A tyrosine in a loop marks this site on the DUF1990 family protein from Amnibacterium, offering both an aromatic ring to pack against and a backbone to hydrogen bond with. The binder is a helical miniprotein of 86 residues. All structures and binding changes here are a computational model's predictions, not observations.

Target sequence: MTGVIRRAGWVEPERGLNYAAIGATSTEAVLSYPPEGFRPAQSHHRIGSGASRFELAGRELMTWGALRRAGVIVRDIAAEPGRPDSGRVDPVRGEPSGQRGGGTSRARFLEDGTPWVTPGMTATLVVGGPRAPEAPVKVVWVVDEPGRIGFAYGSRPGHPLQTEHLLLLEHADDDSVWLTCRSIARPAGNRWLPSAIAYGRRQRDAERRMLTALHPVHTA

Starting binder: MSKEELIKKLEEIVKEALKKGGKITEEEFKEFFEFLKKMKKEHPELKDFFEQLQVDAYKLYEMKSKEKREELLYEMLDSFKRVARS

Predicted structure:
Amino acid sequence: MTGVIRRAGWVEPERGLNYAAIGATSTEAVLSYPPEGFRPAQSHHRIGSGASRFELAGRELMTWGALRRAGVIVRDIAAEPGRPDSGRVDPVRGEPSGQRGGGTSRARFLEDGTPWVTPGMTATLVVGGPRAPEAPVKVVWVVDEPGRIGFAYGSRPGHPLQTEHLLLLEHADDDSVWLTCRSIARPAGNRWLPSAIAYGRRQRDAERRMLTALHPVHTA
Amino acid sequence: MSKEELIKKLEEIVKEALKKGGKITEEEFKEFFEFLKKMKKEHPELKDFFEQLQVDAYKLYEMKSKEKREELLYEMLDSFKRVARS
């Protein structure tokens, strides 16, 4: 069972996000039928093979580690405040979350205290070096199933874009391990178009670095 | 069409989908997508609602579980009631 931030009541976007099409990256249909004004994108990257590769890369992904290895600064990680049980801690050791239907988001940590990605978790990303613009984000949905693990994050106010990014790791039947990056993006209403284009280039560079960091050739 | 007529139309669409176990064809998905584009022009104050509905349609199109499709469709009906009240 994946944890998805439940859509809030009508007329208001989910609090703490700067766009309304929350969860659009959950389907490849977004590539052909994007929300108005959004540019969709997808890439697939083979990062190795084997269950051990999948488990290690999954842990790196779900602890924000894959992004950090790509050169993305990840800071201010926090569970969503004001939700019931948002401060509760459940140990996670690579197993699916024990979410109940209709449940609330809960903070998850590894035994060493490292935060594990959960729905509603927020962070601040800095993409393209320490002087690049801050990009506040929120985790909008999570996949944690046999052979499939990942999450999508969406932009919060202050982000250069209105955007959602899925990072999905899959262990295929032929034993290969793949990272899928799927996104939608448009400039935030208060941002100049060349600034949005420059940010998009930094995102692509980070994706290439993530592939390099996760590929077993570099670890062998 | 008026807001009230729109909500009744959306309720009709969802109820018809429920009769079929929530399964929609690619053509039905495309028709709904175009309908939402048209309604955004007529009701720009509801654009966030329509964008959320578009995501619901993405999910319905991809869902393999009848049970999960029906759950989402009932959640959609509840959201329509909230829009009707405001």

The tyrosine is the target's Y33, and binder helix 2 rests against it. Helix 3 runs along the target's A20 to V30, while helix 4 lies by its W10. Each variant is compared with the working design, the best so far.

The first swap, E62V, replaces a helix 3 glutamate that touches and hydrogen bonds to the target's T27. In the model, it seems strongly unfavorable to binding. No reliable pose emerges, perhaps because valine offers nothing polar to the threonine's hydroxyl.

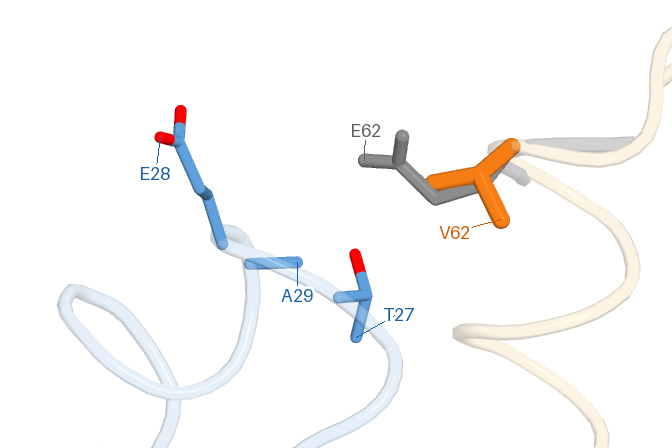
E62V, laid onto the earlier pose near target T27, E28 and A29, with the old side chain gray, the new one orange and target residues blue. In every panel, a dashed line is a polar contact in that particular model; a bond that most other predictions lack is treated as absent in the text.

E26L and E62A come together, changing a helix 2 glutamate that grazes the target's Y33 and the same T27 partner. By the model's reckoning, this variant is a far weaker binder. Its placement is again uncertain. A nonpolar residue at 62 is a plausible cause, but the two swaps cannot be separated.

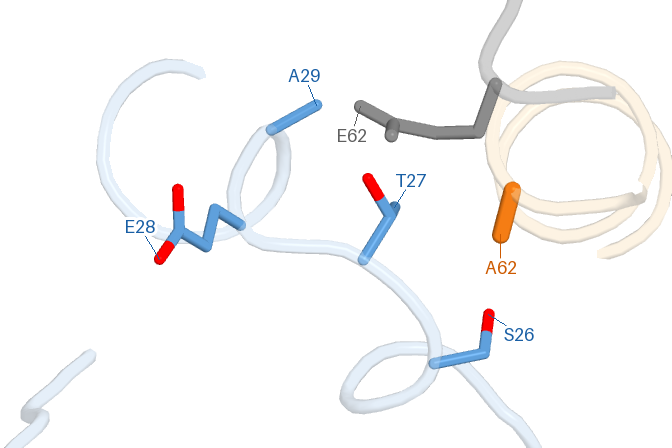
E62A beside target S26, T27, E28 and A29.

K59F changes a helix 3 lysine that only brushes the target's S26. This variant is predicted to bind more strongly and becomes the working design. The phenyl ring lies against target V4 and S26, probably covering surface that the charged lysine left open, although binder L46 and V83 lose touch with W10.

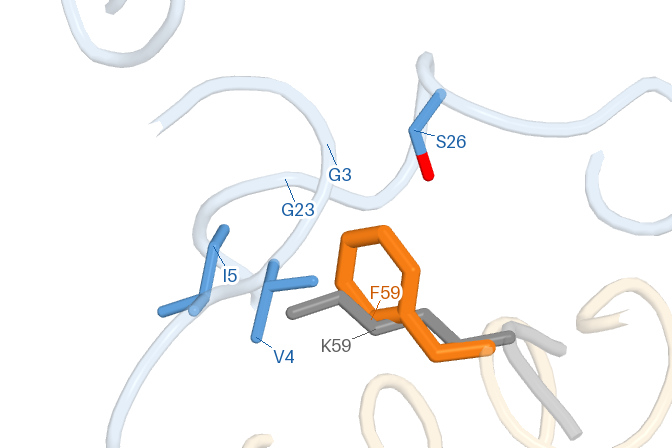
K59F with target G3, V4, I5, G23 and S26.

Q54P replaces a helix 3 glutamine that hydrogen bonds to the backbone of target Y33. The swap is computed to be very unfavorable for binding. Proline makes no lasting contact, and new packing elsewhere, on target A8, G9 and W10, does not compensate. It cannot donate a hydrogen bond and probably distorts the helix too.

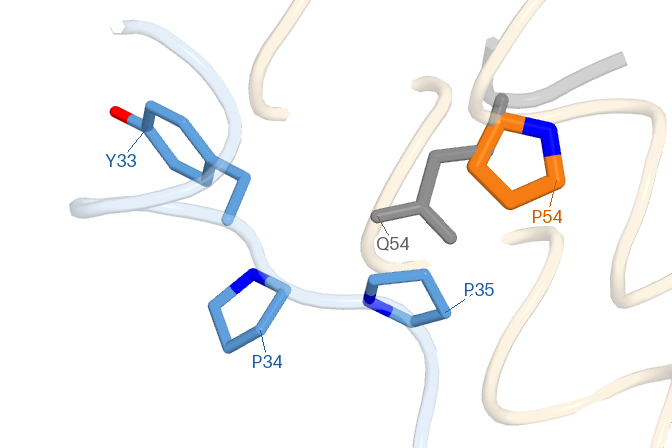
Q54P beside target Y33, P34 and P35.

F49M alters a helix 3 phenylalanine that hardly reaches the target's W10. In the working design, it appears unfavorable to predicted binding. Methionine does pack against W10, so the contacts do not explain the loss; the ring may help support the binder's own fold.

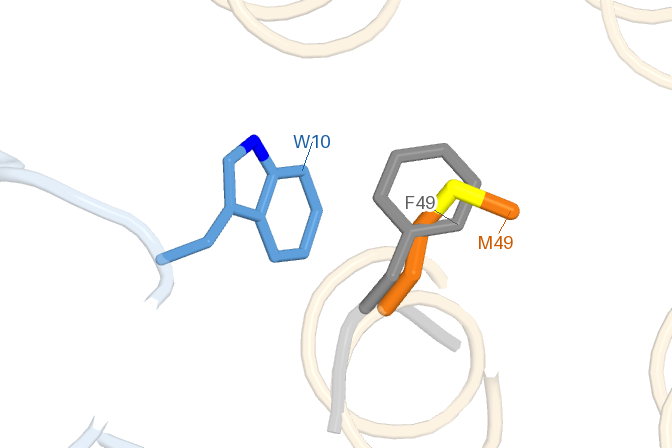
F49M near target W10.

F29Y adds a hydroxyl to a helix 2 ring that rests on the target's A29 and Y33. The model rates this variant a weaker binder. Tyrosine keeps Y33 but loses A29, and a salt bridge from binder E75 to target R6 disappears. The longer, more polar ring may fit this nonpolar patch poorly.

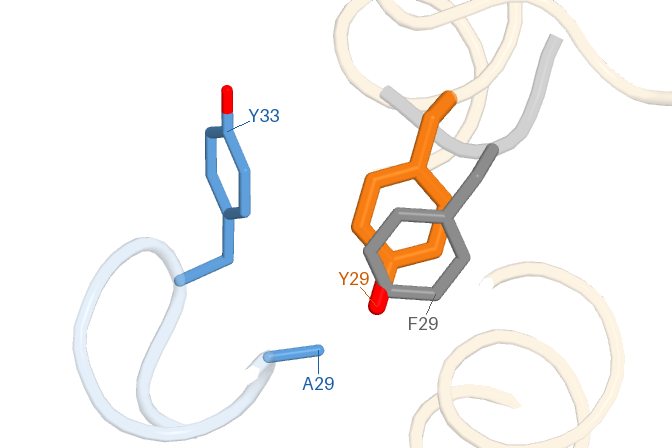
F29Y with target A29 and Y33.

D48Y replaces a helix 3 aspartate lying against the target's W10 and A20. The resulting binder is expected to bind more weakly. Yet the tyrosine reaches target V11, E12 and P13 as well as A20, and binder F49 gains packing and a backbone hydrogen bond with W10. The wider contact leaves the loss unexplained.

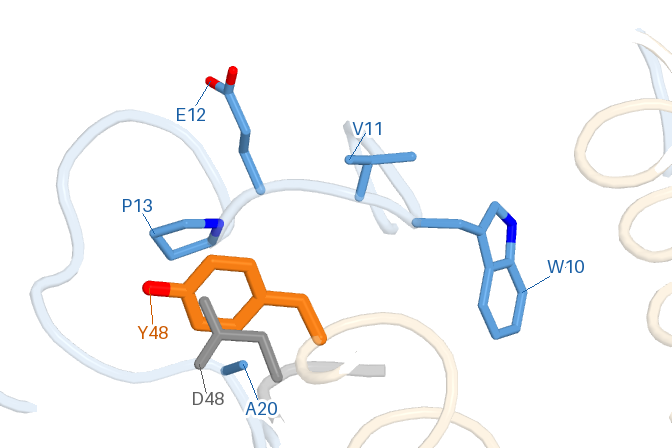
D48Y among target W10, V11, E12, P13 and A20.

V55R changes a helix 3 valine nestled against the target's A21, I22, G23 and A24. The swap is highly unfavorable for modelled binding. The binder finds no dependable pose, probably because this close, nonpolar seat has neither room for arginine nor a partner for its charge.

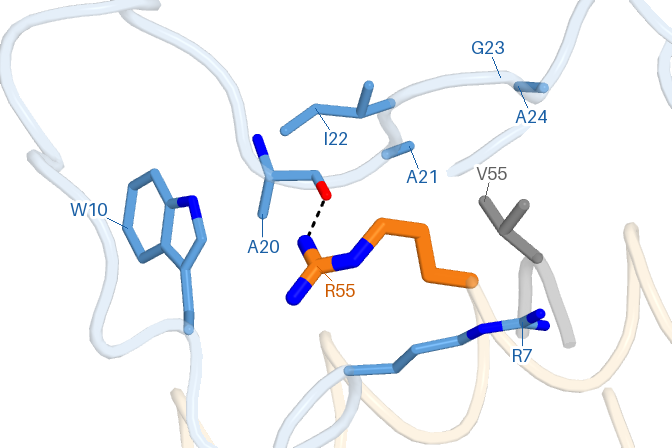
V55R with target R7, W10 and A20 through A24.

Q54F returns to the glutamine bonded to the target's Y33 backbone. It seems, by prediction, to harm binding severely. The model cannot place this variant with confidence. Phenylalanine, like proline, has no side-chain donor, which suggests that the hydrogen bond matters.

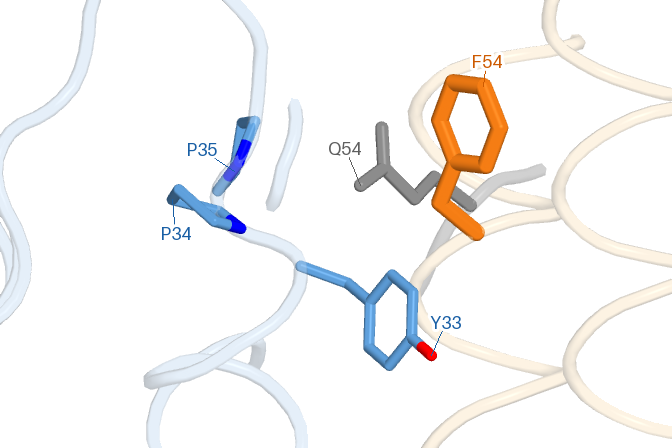
Q54F beside target Y33, P34 and P35.

F29M revisits the ring on the target's A29 and Y33. By the model's estimate, this variant is a stronger binder, and it becomes the working design. Methionine keeps both contacts, and binder E26 gains a hydrogen bond to Y33. A flexible nonpolar chain may let helix 2 settle better than either ring does. The E75 salt bridge is lost here as with F29Y, so it cannot account for their opposite outcomes.

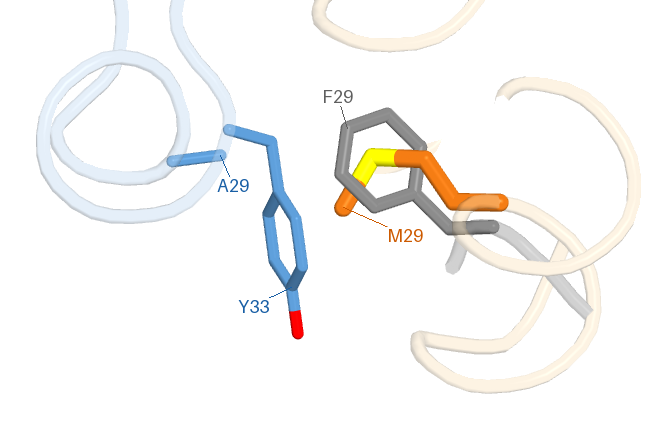
F29M with target A29 and Y33.

Q54H and D56M are made together in helix 3. The glutamine bonds to the target's Y33 backbone and touches P35, while the aspartate forms a salt bridge with target R7. The variant is predicted to bind more strongly, and both swaps are carried forward. Histidine preserves the glutamine's contacts, and methionine trades R7 for W10 as the pose shifts, bringing binder K47 near the like-charged target R186. A retained donor and nonpolar packing on tryptophan both make chemical sense, but neither swap can be credited alone.

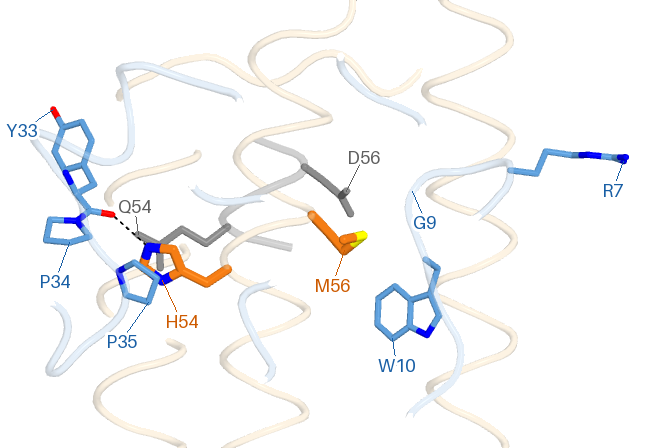
Q54H and D56M with target R7, G9, W10, Y33, P34 and P35.

E51A shortens a helix 3 glutamate that lies on the target's A20 and A21 and forms a salt bridge with its R186. The swap is computed to be very unfavorable for binding. Alanine still touches both target alanines, but the pose shifts and the salt bridge is gone, pointing to the charge as the important feature.

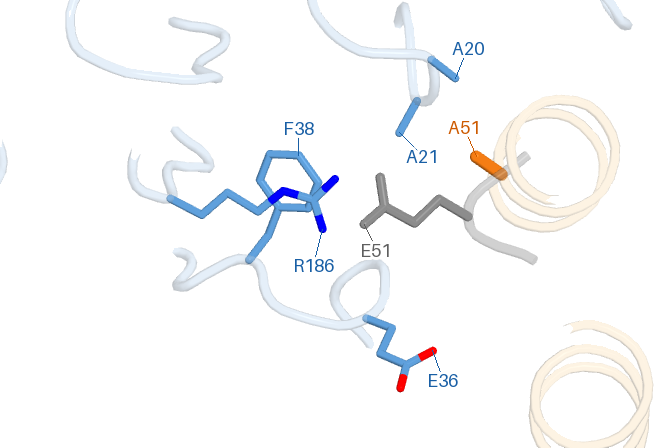
E51A with target A20, A21, E36, F38 and R186.

Y58M replaces a helix 3 tyrosine that covers the target's A24, T27, A29 and V30 and hydrogen bonds to its Y33 backbone. It seems inconsequential for predicted binding, and the working design keeps tyrosine. Methionine covers the same residues and touches Y33, while binder F59 and E62 adjust their contacts. Nonpolar coverage apparently matters more here than the hydroxyl.

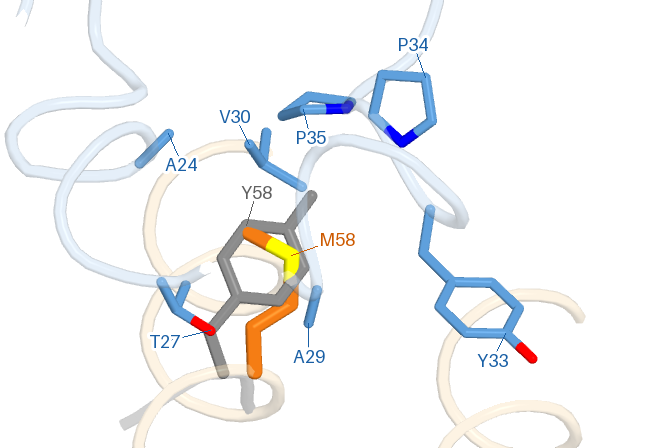
Y58M with target A24, T27, A29, V30, Y33, P34 and P35.

E62T puts threonine in place of the glutamate bonded to the target's T27. By the model's reckoning, the variant is about as good a binder as the working design, which stays unchanged. The pose shifts and threonine scarcely meets T27, so that hydrogen bond looks dispensable here. Since valine is similar in shape, polarity may be what counts, though valine was tried in an earlier design.

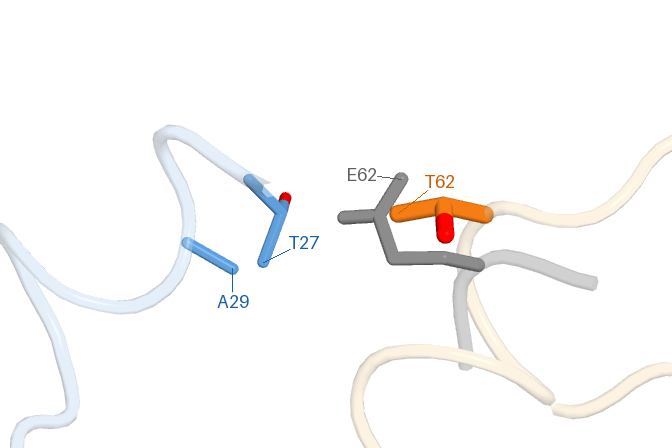
E62T near target T27 and A29.

E26D shortens the helix 2 glutamate that now packs against and hydrogen bonds to the target's Y33. This variant is expected to bind more weakly. Aspartate only skims the tyrosine, and the pose shifts, with binder E75 pairing with target R7. The charge is the same, so lost reach is the likely cause.

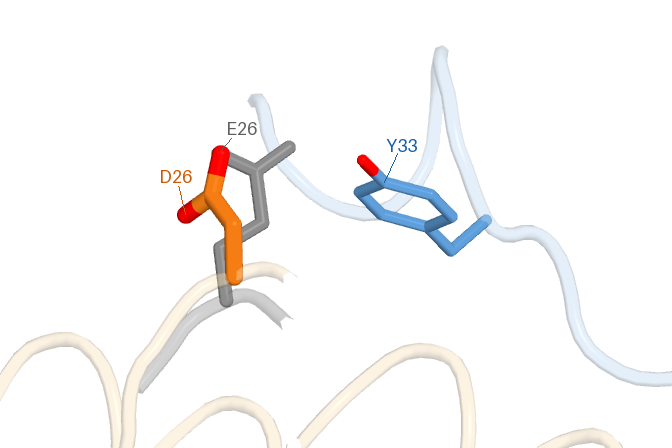
E26D near target Y33.

E51Y places a ring where the binder's glutamate meets target A20, A21 and R186. The swap is strongly unfavorable for modelled binding. The binder adopts a different pose, in which the tyrosine has no stable partner. Both a small and a large uncharged replacement thus fare badly, reinforcing the case for the salt bridge.

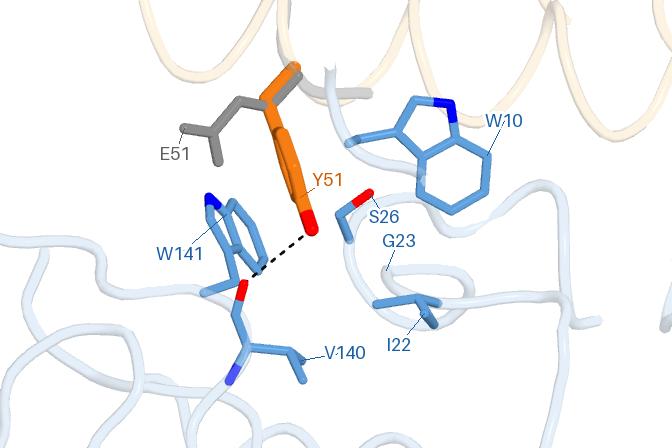
E51Y, with the old binder laid onto the new pose, near target W10, I22, G23, S26, V140 and W141.

K40Y replaces a helix 2 lysine that touches the target's E36 and forms a salt bridge with it. The swap appears to make little difference to predicted binding and is not kept. Tyrosine holds no steady contact, but the pose shifts and binder E51, M56 and F59 gain contacts with target A20, V11 and W10, respectively. Either these compensate or the salt bridge contributes little.

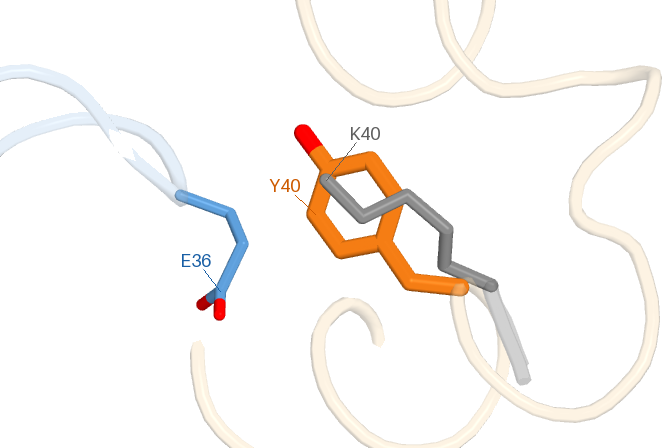
K40Y near target E36.

The best design carries F29M, Q54H, D56M and K59F. It is predicted to bind far better than the start, with a confidently modelled interface, although F59 is no longer among its clear contacts.

Final binder: MSKEELIKKLEEIVKEALKKGGKITEEEMKEFFEFLKKMKKEHPELKDFFEQLHVMAYFLYEMKSKEKREELLYEMLDSFKRVARS

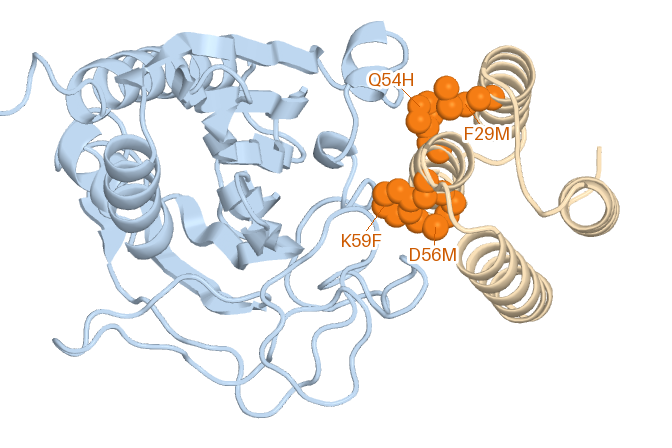
The final complex, with the target pale blue, the binder pale orange and side chains that differ from the start as orange spheres.

The predictions favor a binder whose helix 3 carries the interface: glutamate at 51 for the target's R186, a hydrogen bond donor at 54 for its Y33 backbone, a compact nonpolar residue at 55 against A21 to A24, and tyrosine or methionine at 58 over A24, T27, A29 and V30. Binder position 59 prefers phenylalanine to lysine, and 62 seems to want a polar side chain. Methionine at 56, tested only alongside H54, joins the packing around target W10. On helix 2, methionine at 29 and a full-length glutamate at 26 suit the target's Y33 ring, while the lysine at 40 is replaceable.

The predictions argue against removing the charge at binder position 51, putting proline or phenylalanine at 54, crowding 55 with arginine or placing valine at 62. They also disfavor tyrosine at 29 or 48 and methionine at 49, the latter two showing that added contact alone need not improve a design.